Interviewer: An arginine stands out on our target, a GYD domain-containing protein, meeting both an aspartate and a phenylalanine of a 74-residue minibinder.

The target: MSKYVFIAKYSIDAIKGMISSPQDRKDAIGKLLSAAGMSMTDCFFSPSSARVVLIAEGPAKARDALVMMIMASGSFDLDSEVIDIVDSDEFIDCMKQAGQLVSAYKAAGQ

The starting binder: SLSEDESEAILDDFLEAFAERRADFREEFREHPEEYGGFSDDPEDQEAAFRRAFFVMMDRFVDEFLEERARKNQ

How do they fit together?

Designer: The binder's first helix covers a nonpolar patch around target Leu32, Ala35 and Met69. Its second reaches that arginine, Arg25, along with target Asp13 and Lys31. Every structure and binding effect here is computed, not measured.

Interviewer: Is changing binder phenylalanine 55 to histidine an improvement or a regression?

Designer: A predicted regression. Phe55, on the second helix, rests against target Ala14, Gly17, Met18, Arg25 and Ser75. Histidine keeps only Ser75, and its hydrogen bond there probably cannot repay the lost nonpolar contact.

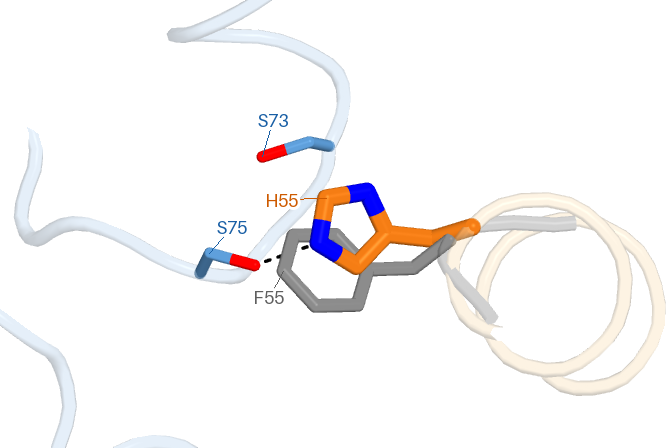
Phenylalanine 55 (gray) to histidine (orange), with target Ser73 and Ser75 in blue. Each close-up shows one of several predicted models, with close polar atoms joined by dashes; the text goes by what most predictions agree on, which may be fewer bonds.

Interviewer: Does aspartate 59 to leucine disrupt association?

Designer: Yes, severely, in the prediction. Asp59, a turn further along, forms a salt bridge with target Arg25. Uncharged leucine cannot, which may be why no reliable binding arrangement emerges.

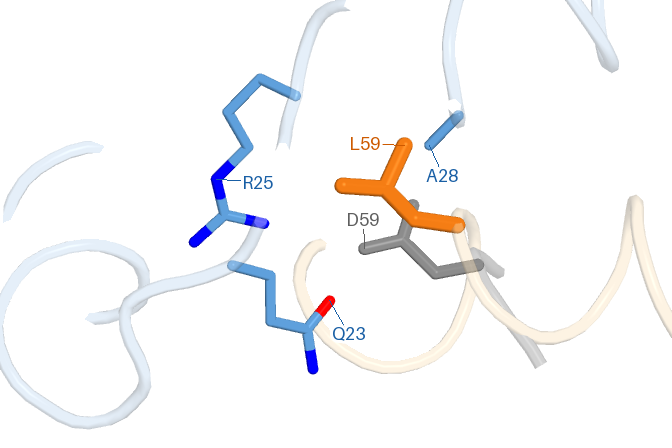
Aspartate 59 to leucine, near target Gln23, Arg25 and Ala28.

Interviewer: Rate glutamate 8 to glutamine, alanine 48 to tyrosine and phenylalanine 55 to leucine: helps, hurts or neutral?

Designer: Hurts predicted binding badly, leaving the binder's placement uncertain. Glutamine forfeits a salt bridge to target Lys61, tyrosine adds bulk near target Asp13, and leucine lacks the broad ring. Any could contribute.

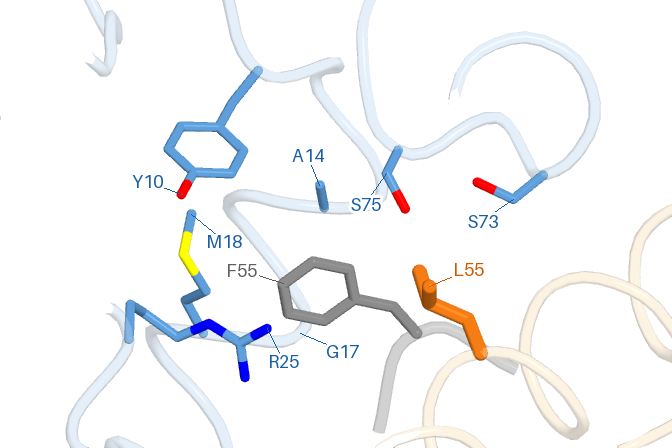
Phenylalanine 55 to leucine, near target Ala14, Met18 and Arg25.

Interviewer: Do leucine 2 to glutamine, phenylalanine 18 to isoleucine and methionine 58 to leucine bring improvement or regression?

Designer: Neither; predicted binding is on par. Binder Leu2 and Met58 only graze the target to begin with. Packing on target Met69 thins and the salt bridge to target Asp13 goes, but new contacts with target Ala35, Ala36 and Ala65 may compensate. The starting design remains the current lead.

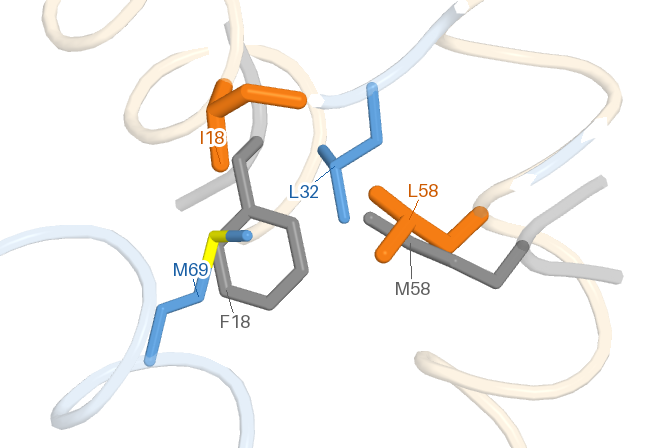
Methionine 58 to leucine and phenylalanine 18 to isoleucine, near target Leu32 and Met69.

Interviewer: Do isoleucine 10 to leucine, aspartate 12 to alanine and aspartate 63 to leucine disrupt association?

Designer: Yes, modelled association suffers greatly, with no dependable fit. The first two positions hardly reach the target, whereas Asp63 pairs with target Lys31. Losing that charge is a plausible cause, though it isn't isolated.

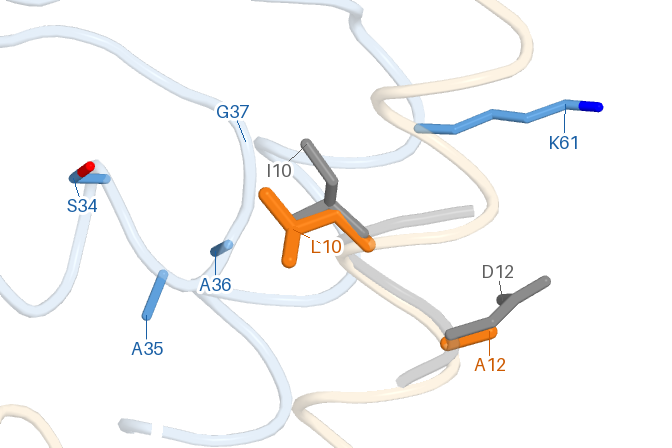
Isoleucine 10 to leucine and aspartate 12 to alanine, near target Ser34, Gly37 and Lys61.

Interviewer: How do you rate phenylalanine 14 to valine, aspartate 59 to phenylalanine and aspartate 63 to glutamine?

Designer: They hurt computed binding heavily. Valine is probably too short to span target Leu32, Ala35 and Met69 as Phe14 does, and target Arg25 and Lys31 lose their acidic partners. No trustworthy complex forms to separate these effects.

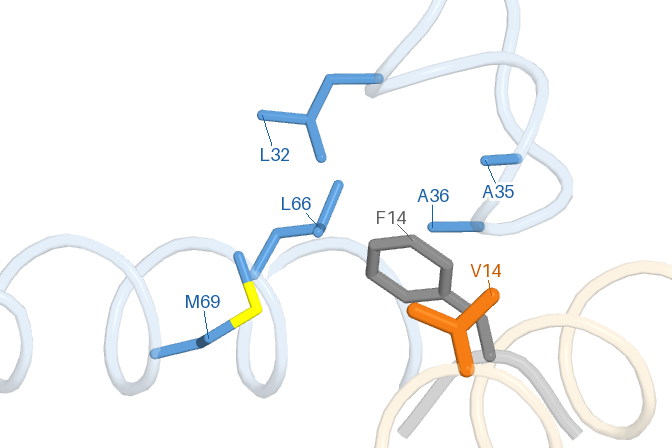
Phenylalanine 14 to valine, overlaid on the earlier pose, near target Leu32, Ala35 and Met69.

Interviewer: Is aspartate 59 to valine an improvement or a regression?

Designer: A large predicted regression, with the docking unresolved. Valine and leucine differ in shape yet fare alike here, suggesting that what matters is the missing negative charge beside target Arg25.

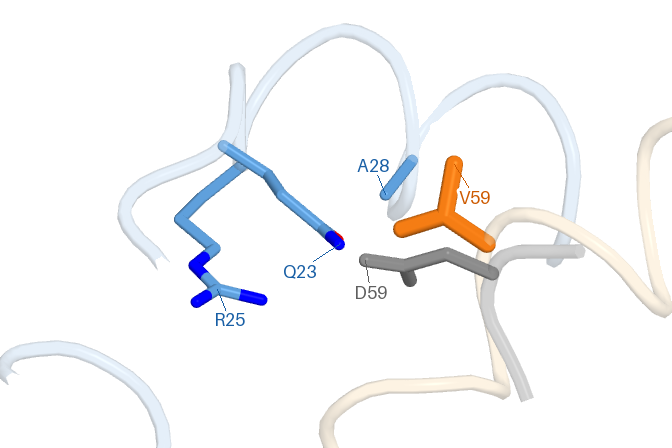
Aspartate 59 to valine, near target Gln23, Arg25 and Ala28.

Interviewer: Do phenylalanine 54 to methionine, phenylalanine 55 to valine and leucine 66 to phenylalanine disrupt association?

Designer: Yes, sharply, and the prediction finds no settled arrangement. Phe54 only brushes target Ser73, while Leu66 lies against target Lys31 and Ala35. I suspect the shrinking of the well-packed Phe55, but the changes come together.

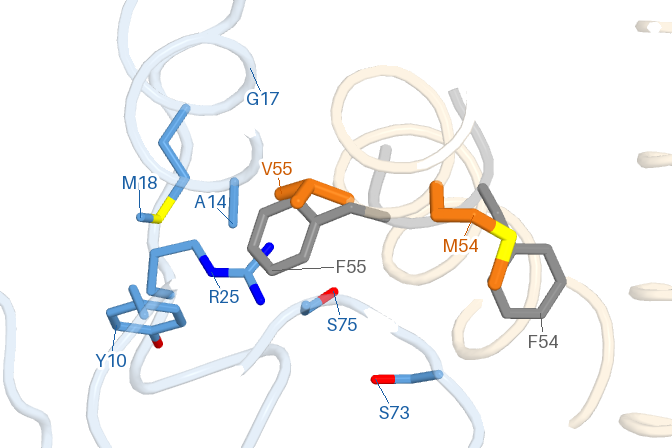
Phenylalanine 55 to valine and phenylalanine 54 to methionine, near target Met18, Arg25 and Ser73.

Interviewer: Do serine 1 to glycine, phenylalanine 14 to tryptophan and phenylalanine 55 to valine help or hurt?

Designer: They hurt expected binding greatly, and the new contacts can't be placed. Ser1 has no lasting partner. Tryptophan may crowd the patch around target Leu32, and valine again removes the ring beside target Met18.

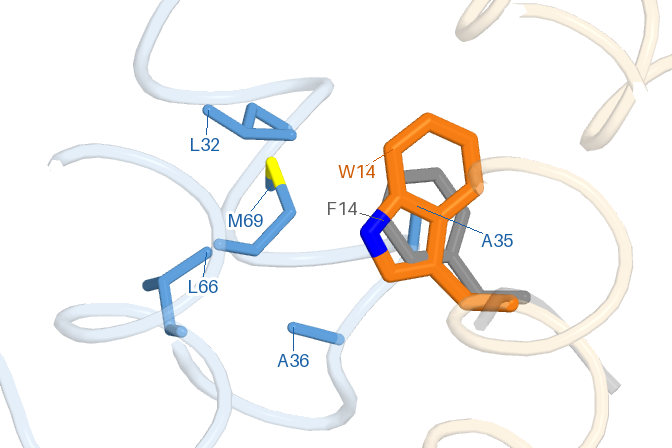
Phenylalanine 14 to tryptophan, near target Leu32, Ala35 and Met69.

Interviewer: Arginine 22 to phenylalanine, arginine 51 to lysine and aspartate 59 to valine: improvement or regression?

Designer: A steep predicted regression, without a clear binding mode. Arg22 is peripheral, and lysine retains the charge that Arg51 offers target Asp13. Valine at 59 is very damaging alone, so it could explain this result.

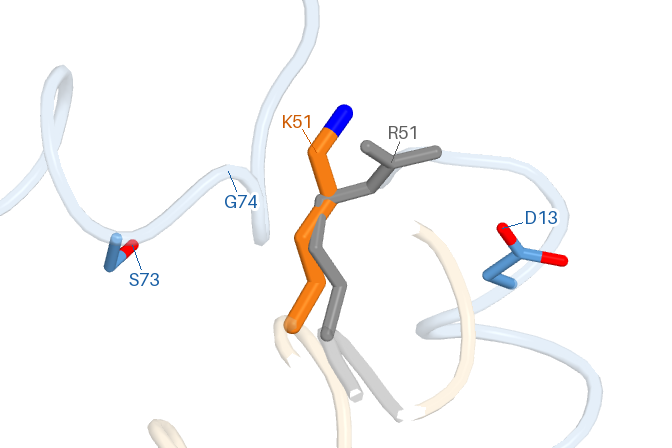
Arginine 51 to lysine, near target Asp13, Ser73 and Gly74.

Interviewer: Do arginine 51 to tyrosine, arginine 52 to glutamine and aspartate 63 to threonine disrupt association?

Designer: Yes, drastically in the model, which cannot seat the binder reliably. Neutral replacements at 51 and 63 give up salt bridges to target Asp13 and Lys31, perhaps loosening the second helix. Each change's share is unknown.

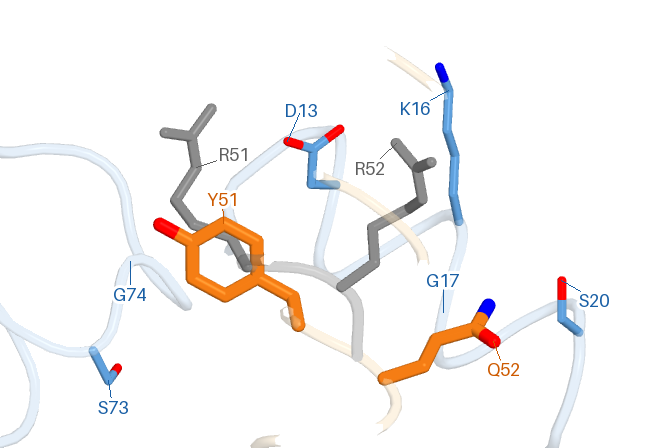
Arginine 51 to tyrosine and arginine 52 to glutamine, near target Asp13, Lys16 and Gly74.

Interviewer: Rate arginine 52 to histidine alone.

Designer: It hurts predicted binding. Arg52 leans on target Asp13 and Lys16, despite sharing the lysine's positive charge. Histidine should ease that repulsion, but its placement is uncertain, and the contacts don't explain the loss.

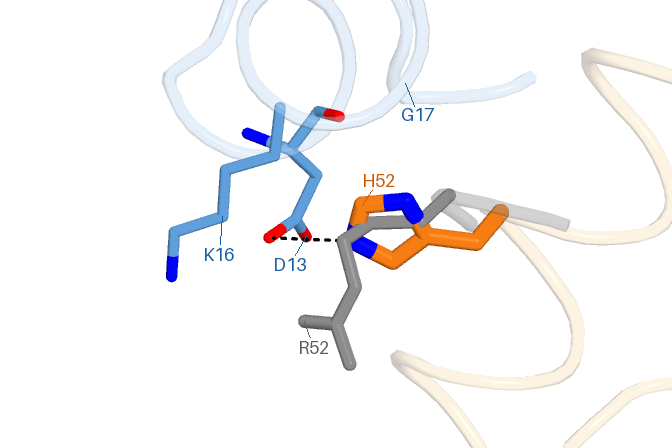
Arginine 52 to histidine, near target Asp13, Lys16 and Gly17.

Interviewer: Isoleucine 10 to arginine, alanine 48 to serine and arginine 52 to alanine: improvement or regression?

Designer: A large predicted improvement, and this becomes the current lead. Where isoleucine merely skims the surface, Arg10 hydrogen-bonds to the backbone of target Ser34 and lies against Gly37. Ser48 adds a hydrogen bond to target Asp13. Ala52 still touches that aspartate without putting a positive charge beside target Lys16. All look useful, but none can be credited individually.

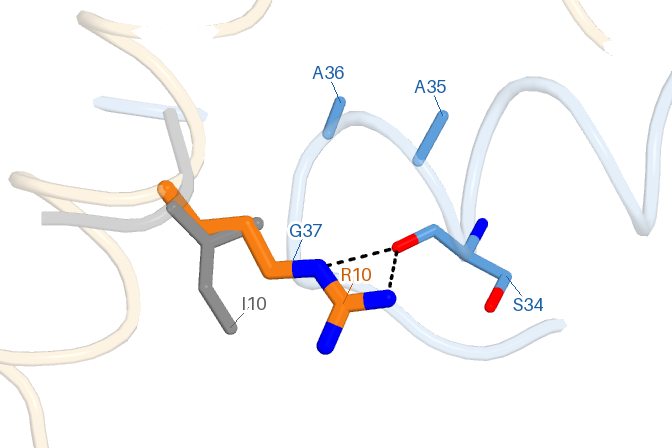
Isoleucine 10 to arginine, near target Ser34, Ala35, Ala36 and Gly37.

Interviewer: From there, do arginine 10 to glutamine, leucine 11 to tyrosine and aspartate 63 to glutamate disrupt association?

Designer: Yes, modelled association weakens. Yet Gln10 hydrogen-bonds to the target backbone at Ser34 and Ala35, Tyr11 trades target Ala36 for Lys61 and Ala65, and Glu63 keeps the bridge to target Lys31. These contacts offer no clear explanation.

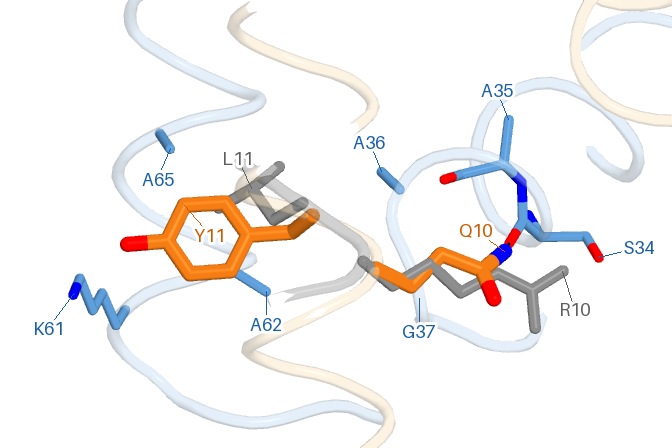
Arginine 10 to glutamine and leucine 11 to tyrosine, near target Ser34, Ala35, Lys61 and Ala65.

Interviewer: Does valine 56 to threonine help, hurt or do nothing?

Designer: It hurts computed binding. Valine sits against target Gly17 and Ser21, while threonine only grazes Ser21. Their sizes are similar, so this spot seems to prefer a methyl group to a hydroxyl.

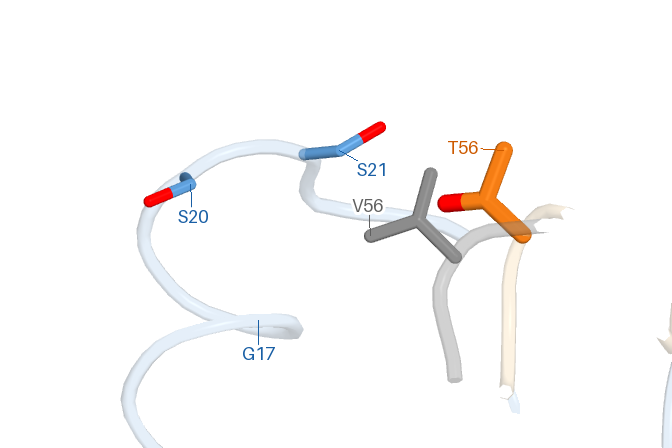
Valine 56 to threonine, near target Gly17, Ser20 and Ser21.

Interviewer: Is leucine 11 to alanine an improvement or a regression?

Designer: A predicted improvement, which is carried into the current lead. Leucine's side chain touches target Ala36 and Ala62; alanine instead makes a backbone-to-backbone hydrogen bond with Ala36. Binder Ser7, Glu8 and Leu15 gain contacts with target Met1, Pro59 and Leu66, respectively. The smaller residue may let the first helix settle closer, although binder Arg51 loses its salt bridge to target Asp13.

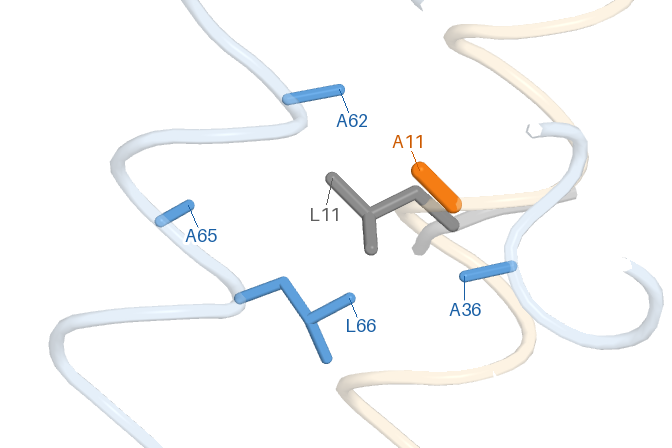
Leucine 11 to alanine, near target Ala36, Ala62, Ala65 and Leu66.

Interviewer: Does methionine 58 to proline disrupt association?

Designer: Yes, severely, with no convincing complex predicted. Met58 scarcely reaches target Ser75, so the cause is probably structural. Proline lacks the backbone hydrogen a helix needs, and could kink the stretch carrying binder Phe55 and Asp59.

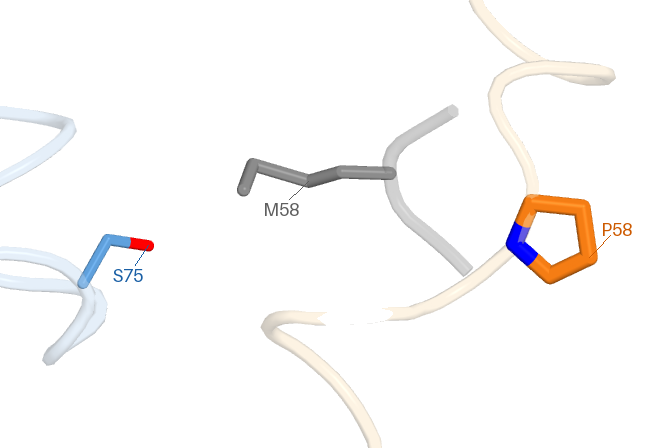
Methionine 58 to proline, overlaid on the earlier pose, near target Ser75.

Interviewer: Which design comes out best?

Designer: The one combining isoleucine 10 to arginine, leucine 11 to alanine, alanine 48 to serine and arginine 52 to alanine. Its predicted binding is far better than the starting design's.

Its sequence: SLSEDESEARADDFLEAFAERRADFREEFREHPEEYGGFSDDPEDQESAFRAAFFVMMDRFVDEFLEERARKNQ

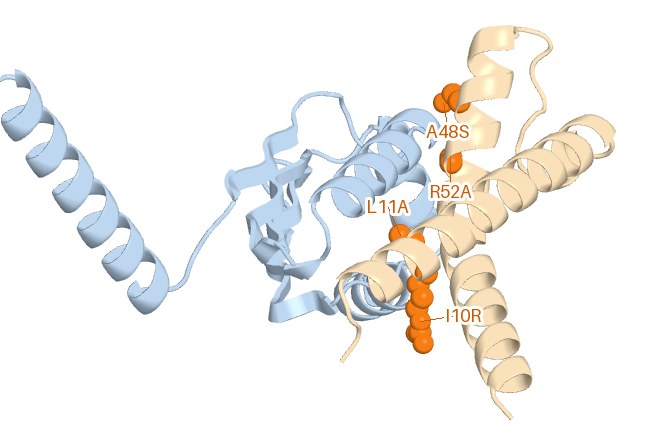
The final complex, with the target pale blue, the binder pale orange and the changed side chains as orange spheres.

Interviewer: So what does this target want from a binder?

Designer: The predictions favor an unbroken second helix with phenylalanine at 55 against target Met18 and its neighbors, nonpolar valine at 56, and aspartate at 59 facing target Arg25. An acid at 63 for target Lys31 and phenylalanine at 14 over target Leu32 also look valuable, though that evidence comes from combined changes.

They also favor a small alanine at 11 and, as a group, arginine at 10, serine at 48 and alanine at 52. They argue against hydrophobic residues at 59, smaller or more polar ones at 55, a hydroxyl at 56, histidine at 52 and proline in the middle of the second helix.